Scientist: How does this nanobody sit on its target, peptide methionine sulfoxide reductase MsrA?

Target: MEKATFAAGCFWGVQVKFARLDGVISTQVGFTGGHKENPTYEEVCSDETGHAEAVEVTFDPEKISYEQLLDVFWSIGKGVDVGSQYRSAIFYHSEEQKKLAEKSKPPLAVTKIVPASTFWRAEEYHQEYYKKTGRCGC

Starting nanobody: QVQLQESGGGLVQAGGSLRLSCAVSGIPVSRLTVYWYRQAPGKQRELVAIISWLGIINYADSAKGRFTISRDNTKNTVYLQMDNLKPEDTAVYYCNALRLTTHYWGQGTQVTVSS

Folding the sequences together gives this model.
Amino acid sequence: MEKATFAAGCFWGVQVKFARLDGVISTQVGFTGGHKENPTYEEVCSDETGHAEAVEVTFDPEKISYEQLLDVFWSIGKGVDVGSQYRSAIFYHSEEQKKLAEKSKPPLAVTKIVPASTFWRAEEYHQEYYKKTGRCGC
Amino acid sequence: QVQLQESGGGLVQAGGSLRLSCAVSGIPVSRLTVYWYRQAPGKQRELVAIISWLGIINYADSAKGRFTISRDNTKNTVYLQMDNLKPEDTAVYYCNALRLTTHYWGQGTQVTVSS
């Protein structure tokens, strides 16, 4: 099994697009790319933690390729803001993932391609907030 | 072999309209995320519009309200309808398609808007 980590705006909407794919074993939403350890959702909303909202995808590379996951990522067409919790970013887990992500990047995309770091899973309470409201909650 | 061919460019007076076409061969256009870019002489290339293979549409600020991107799966073609054209829209327009980390480019079509 392999992991892929993507940020493309509100992570609940992003998670749905990956979770439905054949070959995806599991998904989780959370925060990564910043410096605050054990961040709460409220802390991330301050934009002072440096974290992005992200989806971590666990997939079977014999059933779905990283290239296919990149196609889904770019199809979302969001994430024009650099440096916010809603930023567009690819967090690579290997040099092969980095190479493929860079190759796939459209010209002028603002997406940052950076090494994966600690992934902080979002708390269950905040997952239900999105389900109740249909909006990302800051 | 995937190939893209732009057409529909030309000379038009300010306030006029043009429809650009990006005809795709070698793969169903429904499998592609398609971008329109433009480049004016002496300027950097800029994004104009996107239609994703999921049907999600995005526009650059300069195009919003005047340009419409669309896809016709029957004709395997992506269109850019450009209305209320201005001289600053003068550029070579390129379509670009993404499939599995590979980008495909057309040759470009010239749009010239006179005052």

Colleague: The structures and binding outcomes are all predictions, with no measurements behind them. Numbering runs sequentially along each chain, not by an antibody scheme.

The binder's CDR2 rests against target K17, D71, V72 and S75. CDR3 spans helical residues from E67 to W74 and reaches K103, S104 and P106. Binder Y35, Y37 and W105 cover the target's P106 to L108 loop.

Scientist: Is the binder improved by Y35→M + R99→K?

Colleague: It appears not; predicted binding worsens. Y35 in CDR1 lies against target P106, and R99 in CDR3 forms a salt bridge with target D71. The mutant has no reliable pose. Lysine keeps the charge, so the lost ring may matter, but the mutations aren't separated.

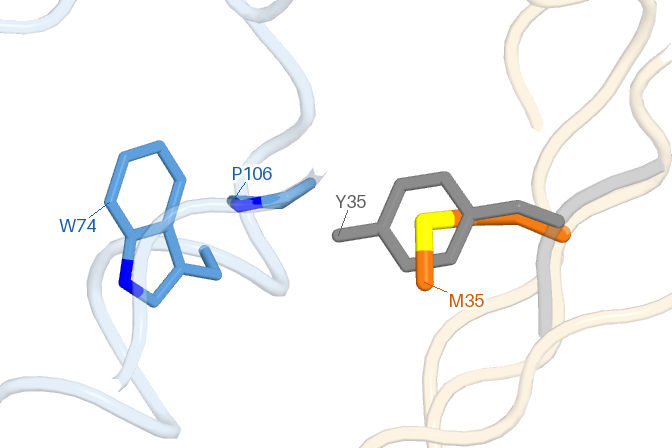
Y35→M near target W74 and P106, with the old side chain gray, the new one orange and target residues blue. Only one of the repeated predictions is pictured each time, with dashes for its possible hydrogen bonds; some don't hold up in repeat predictions, and the text doesn't count them.

Scientist: Is the H103→L mutant worth pursuing?

Colleague: No, it is predicted to bind worse. H103 in CDR3 hydrogen-bonds to the backbone of target S104 and touches P106. Leucine's placement is uncertain, but its side chain cannot make that bond, which plausibly explains the loss.

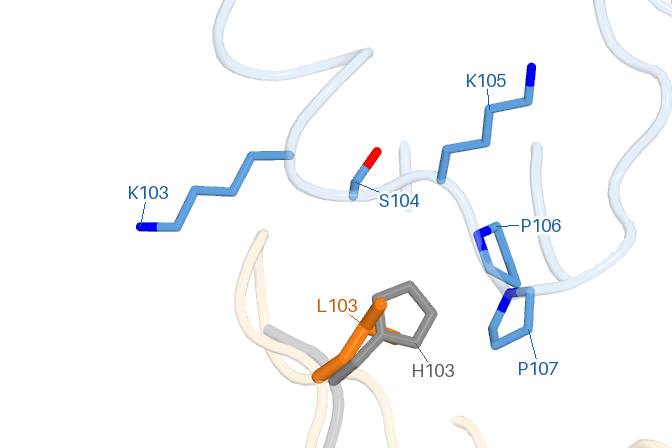
H103→L beside target K103 through P107.

Scientist: How does L100→I + H103→L change binding?

Colleague: It sharply erodes predicted binding. Besides the histidine, this replaces binder L100, which lies against target E67 and Q68 and bonds through its backbone to D71. No dependable pose emerges, but isoleucine's branch near the backbone may add strain in CDR3.

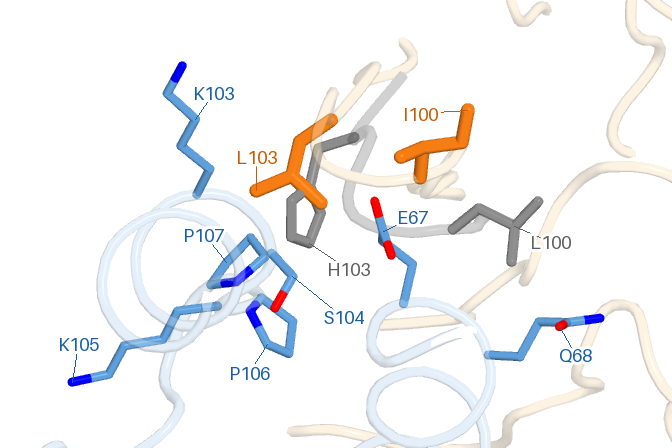
L100→I + H103→L with target E67, Q68 and K103 through P107.

Scientist: How does W53→R compare with the incumbent, still our starting design?

Colleague: It is modelled to bind more weakly. W53 in CDR2 contacts target V72 and hydrogen-bonds to the D71 backbone. Arginine can't be placed reliably; a flexible, charged chain probably suits that partly nonpolar patch less than a ring does.

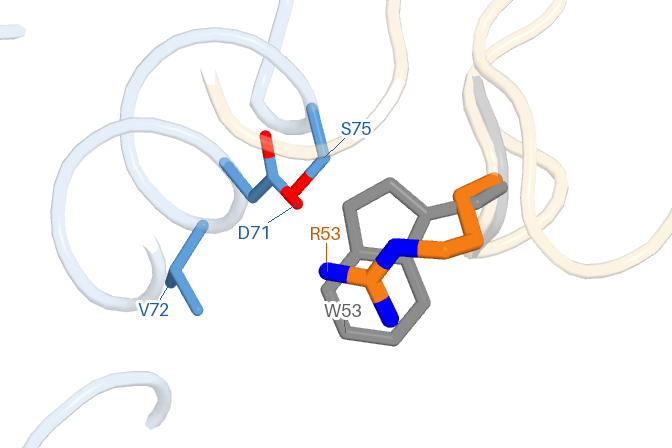
W53→R laid onto the earlier pose, near target D71, V72 and S75.

Scientist: Does T33→N leave the target bound more firmly?

Colleague: Yes, more firmly, by prediction. Threonine in CDR1 only grazes target S75, whereas asparagine settles against it and hydrogen-bonds to the W74 backbone. Its longer reach seems to bring a polar group within bonding distance. This mutant becomes the incumbent.

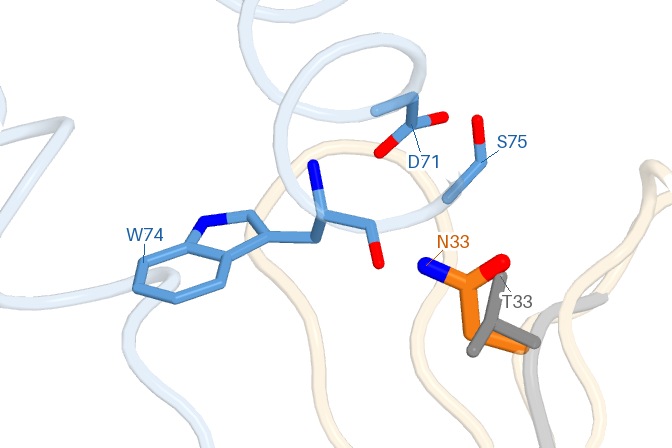
T33→N with target D71, W74 and S75.

Scientist: Does L98→P improve on that?

Colleague: It appears not; computed binding worsens greatly. L98 in CDR3 leans on target W74. The mutant's pose is unresolved, but proline would likely shorten that hydrophobic reach and constrain the loop's backbone.

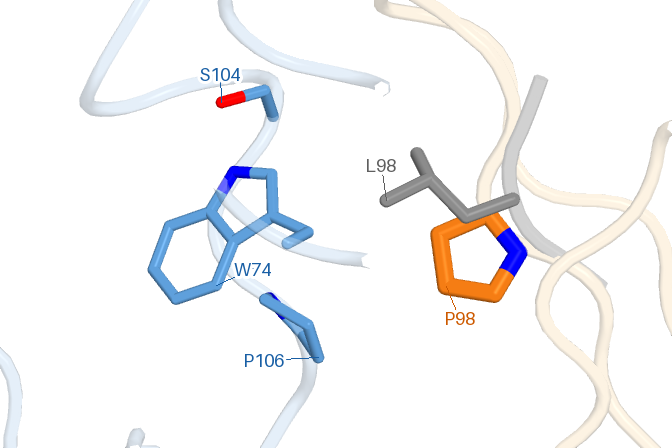
L98→P near target W74, S104 and P106.

Scientist: Is L54→I worth pursuing?

Colleague: No, it is expected to bind worse. This CDR2 side chain moves from target S75 to L21 and V72. New contacts form elsewhere, but binder N33 leaves target S75, and binder Y35 and Y37 lose contacts with the target's proline loop. The altered branching seems to shift the whole fit.

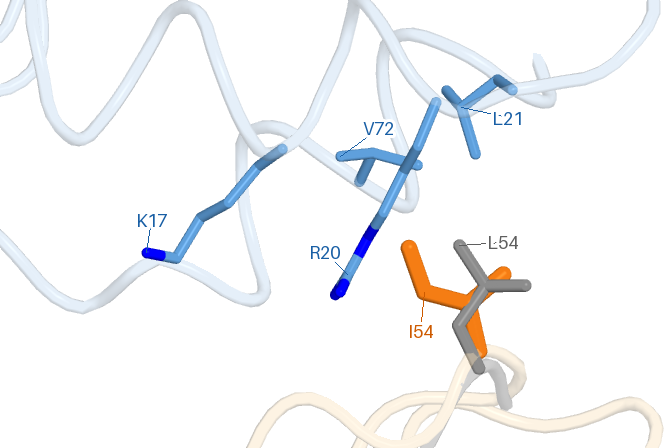
L54→I near target K17, R20, L21 and V72, with the old binder laid onto the new pose.

Scientist: Briefly, what does N58→S do to binding?

Colleague: It erodes predicted binding. N58 in CDR2 hydrogen-bonds to the backbone of target G77, while serine, apparently too short, only skims S75 to G77. Binder L100 also loses its bond to target D71 and its contact with Q68.

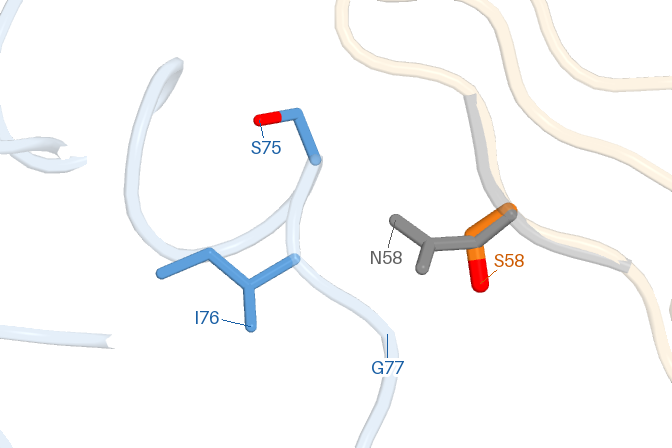
N58→S near target S75, I76 and G77, with the old binder laid onto the new pose.

Scientist: How does N58→E + R99→I compare with the incumbent?

Colleague: It binds more weakly in the prediction. Glutamate trades the bond to target G77 for a salt bridge with K78. Binder R99 hardly reaches target D71 in this incumbent, and isoleucine is similar. Alongside the serine result, this suggests asparagine's amide suits position 58, though the second mutation could contribute.

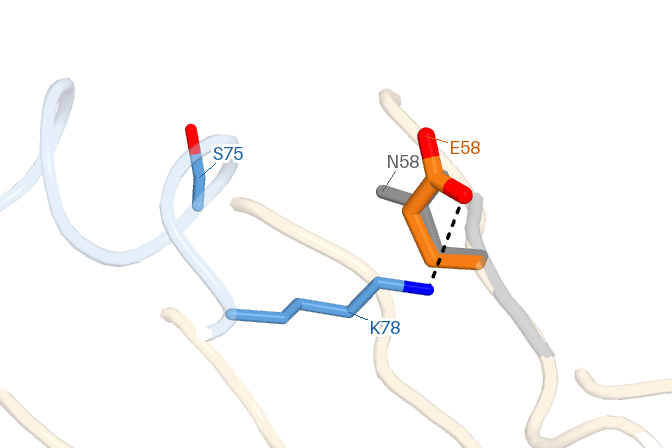
N58→E near target S75 and K78, with the old binder laid onto the new pose.

Scientist: I'm curious whether Y35→L + L54→T holds the target more firmly.

Colleague: No, far less firmly, as modelled. Leucine fails to keep the tyrosine's contact with target P106, and threonine leaves S75 to merely brush R20. Binder Y37 also loses target L108. Thinner packing at two separate patches probably adds up.

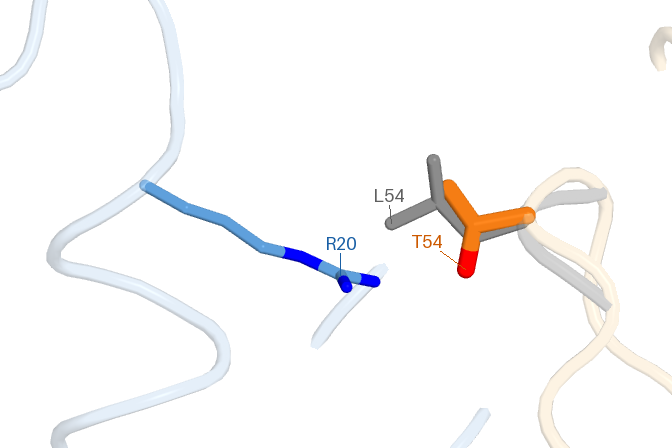
L54→T near target R20, with the old binder laid onto the new pose.

Scientist: Is the binder improved by L54→N + L98→F?

Colleague: It appears not; predicted binding falls steeply. The leucines contact target S75 and W74, respectively. Asparagine may be too polar or phenylalanine too bulky, but without a trustworthy pose the cause stays open.

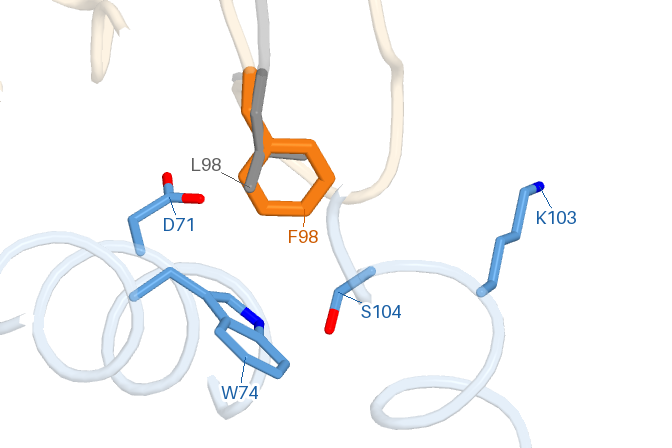
L98→F among target D71, W74, K103 and S104.

Scientist: Is S52→G + Y59→F worth pursuing?

Colleague: Yes, it is predicted to bind far better, and both CDR2 mutations join T33→N in the incumbent. Glycine gives up serine's hydrogen bond to the target S75 backbone, and neither ring at 59 makes a steady contact in this comparison, so direct contacts don't explain the gain.

Nearby, binder W53 gains packing against target D71, and binder N58 bonds to the target I76 backbone. Glycine may let the loop settle differently, but neither mutation can be credited alone.

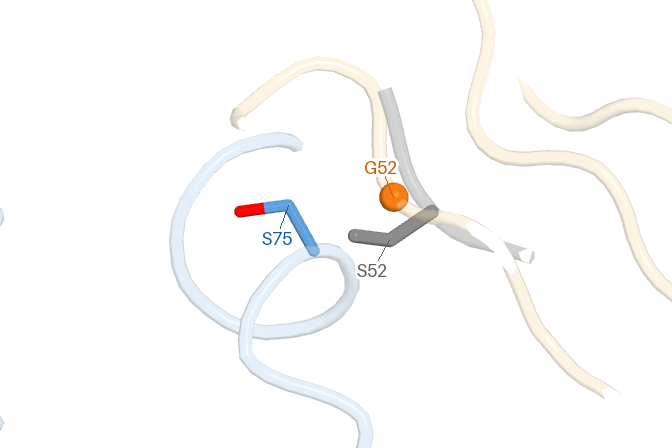
S52→G beside target S75.

Scientist: How does N33→H + L54→Y change binding?

Colleague: It severely erodes computed binding. In this incumbent, N33 bonds to the backbone of target D71 and touches S75, while binder L54 covers target V72 and S75. The mutant can't be positioned with confidence; two larger rings may crowd that helix.

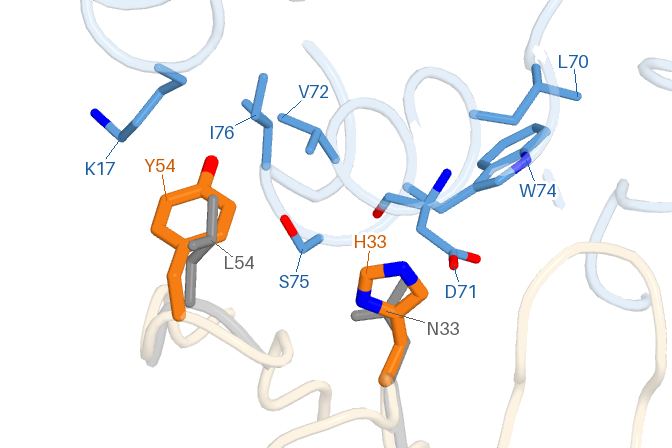
N33→H + L54→Y around target K17, D71, V72, W74 and S75.

Scientist: How does I50→H + T101→Q compare with the incumbent?

Colleague: It is expected to bind much more weakly. At CDR2 position 50, contact with target G77 gives way to contact with S75 and a bond to the W74 backbone. In CDR3, glutamine keeps the target's E67, L100 and K103 but loses S104, as does binder L98. Burying a polar ring or loosening CDR3 might outweigh the new bond.

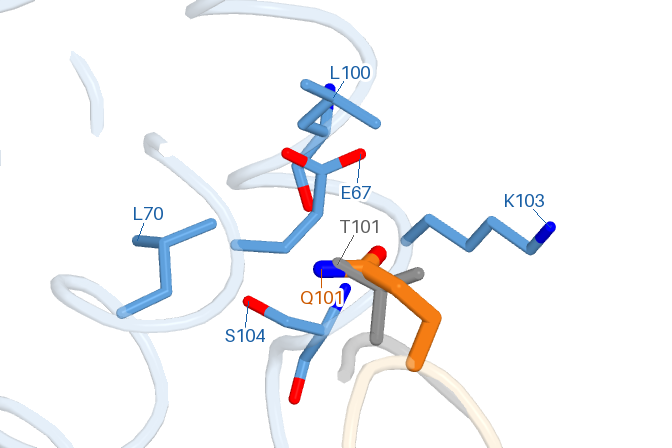
T101→Q with target E67, L70, L100, K103 and S104.

Scientist: Does W53→F leave the target bound more firmly?

Colleague: Yes, the prediction is firmer binding, and the mutation is kept. Phenylalanine loses the hydrogen bond to target D71 but still lies against D71 and V72, and adds S75. Binder I50 gains target K78, while binder N58 loses its bond to target I76. Given arginine's result, a well-fitting ring seems to matter more here than a hydrogen-bond donor.

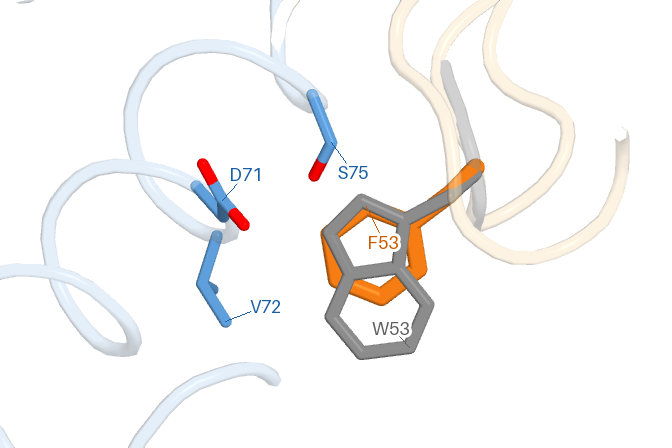
W53→F against target D71, V72 and S75.

Scientist: Which design is best overall?

Colleague: The one carrying T33→N + S52→G + W53→F + Y59→F. It is predicted to bind far better than the start, with a confidently modelled interface.

Final nanobody: QVQLQESGGGLVQAGGSLRLSCAVSGIPVSRLNVYWYRQAPGKQRELVAIIGFLGIINFADSAKGRFTISRDNTKNTVYLQMDNLKPEDTAVYYCNALRLTTHYWGQGTQVTVSS

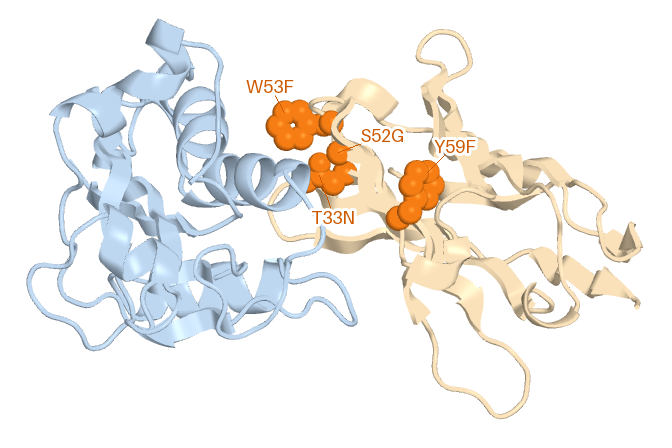
The final complex, target pale blue and binder pale orange, with side chains that differ from the start as orange spheres.

Scientist: So what does this target want from a binder?

Colleague: Along the target's D71 to S75 stretch of helix, the predictions favor a binder with asparagine at 33 to bond to the backbone, a compact aromatic ring at 53, and leucines at 54 and 98. They favor G52 and F59 as a pair, with asparagine kept at 58. In the final model, target K78 meets binder L47, I50 and N58 and bonds to the F59 backbone.

Around the target's proline loop, they favor keeping the rings of binder Y35, Y37, H103 and W105, with the histidine bonding to target S104. Binder L100 and T101 cover target E67.

They disfavor arginine at 53, proline at 98, leucine at 103, serine at 58 and even isoleucine at 54. An added hydrogen bond or salt bridge is not enough by itself to improve predicted binding, so judge each by what happens to the surrounding fit.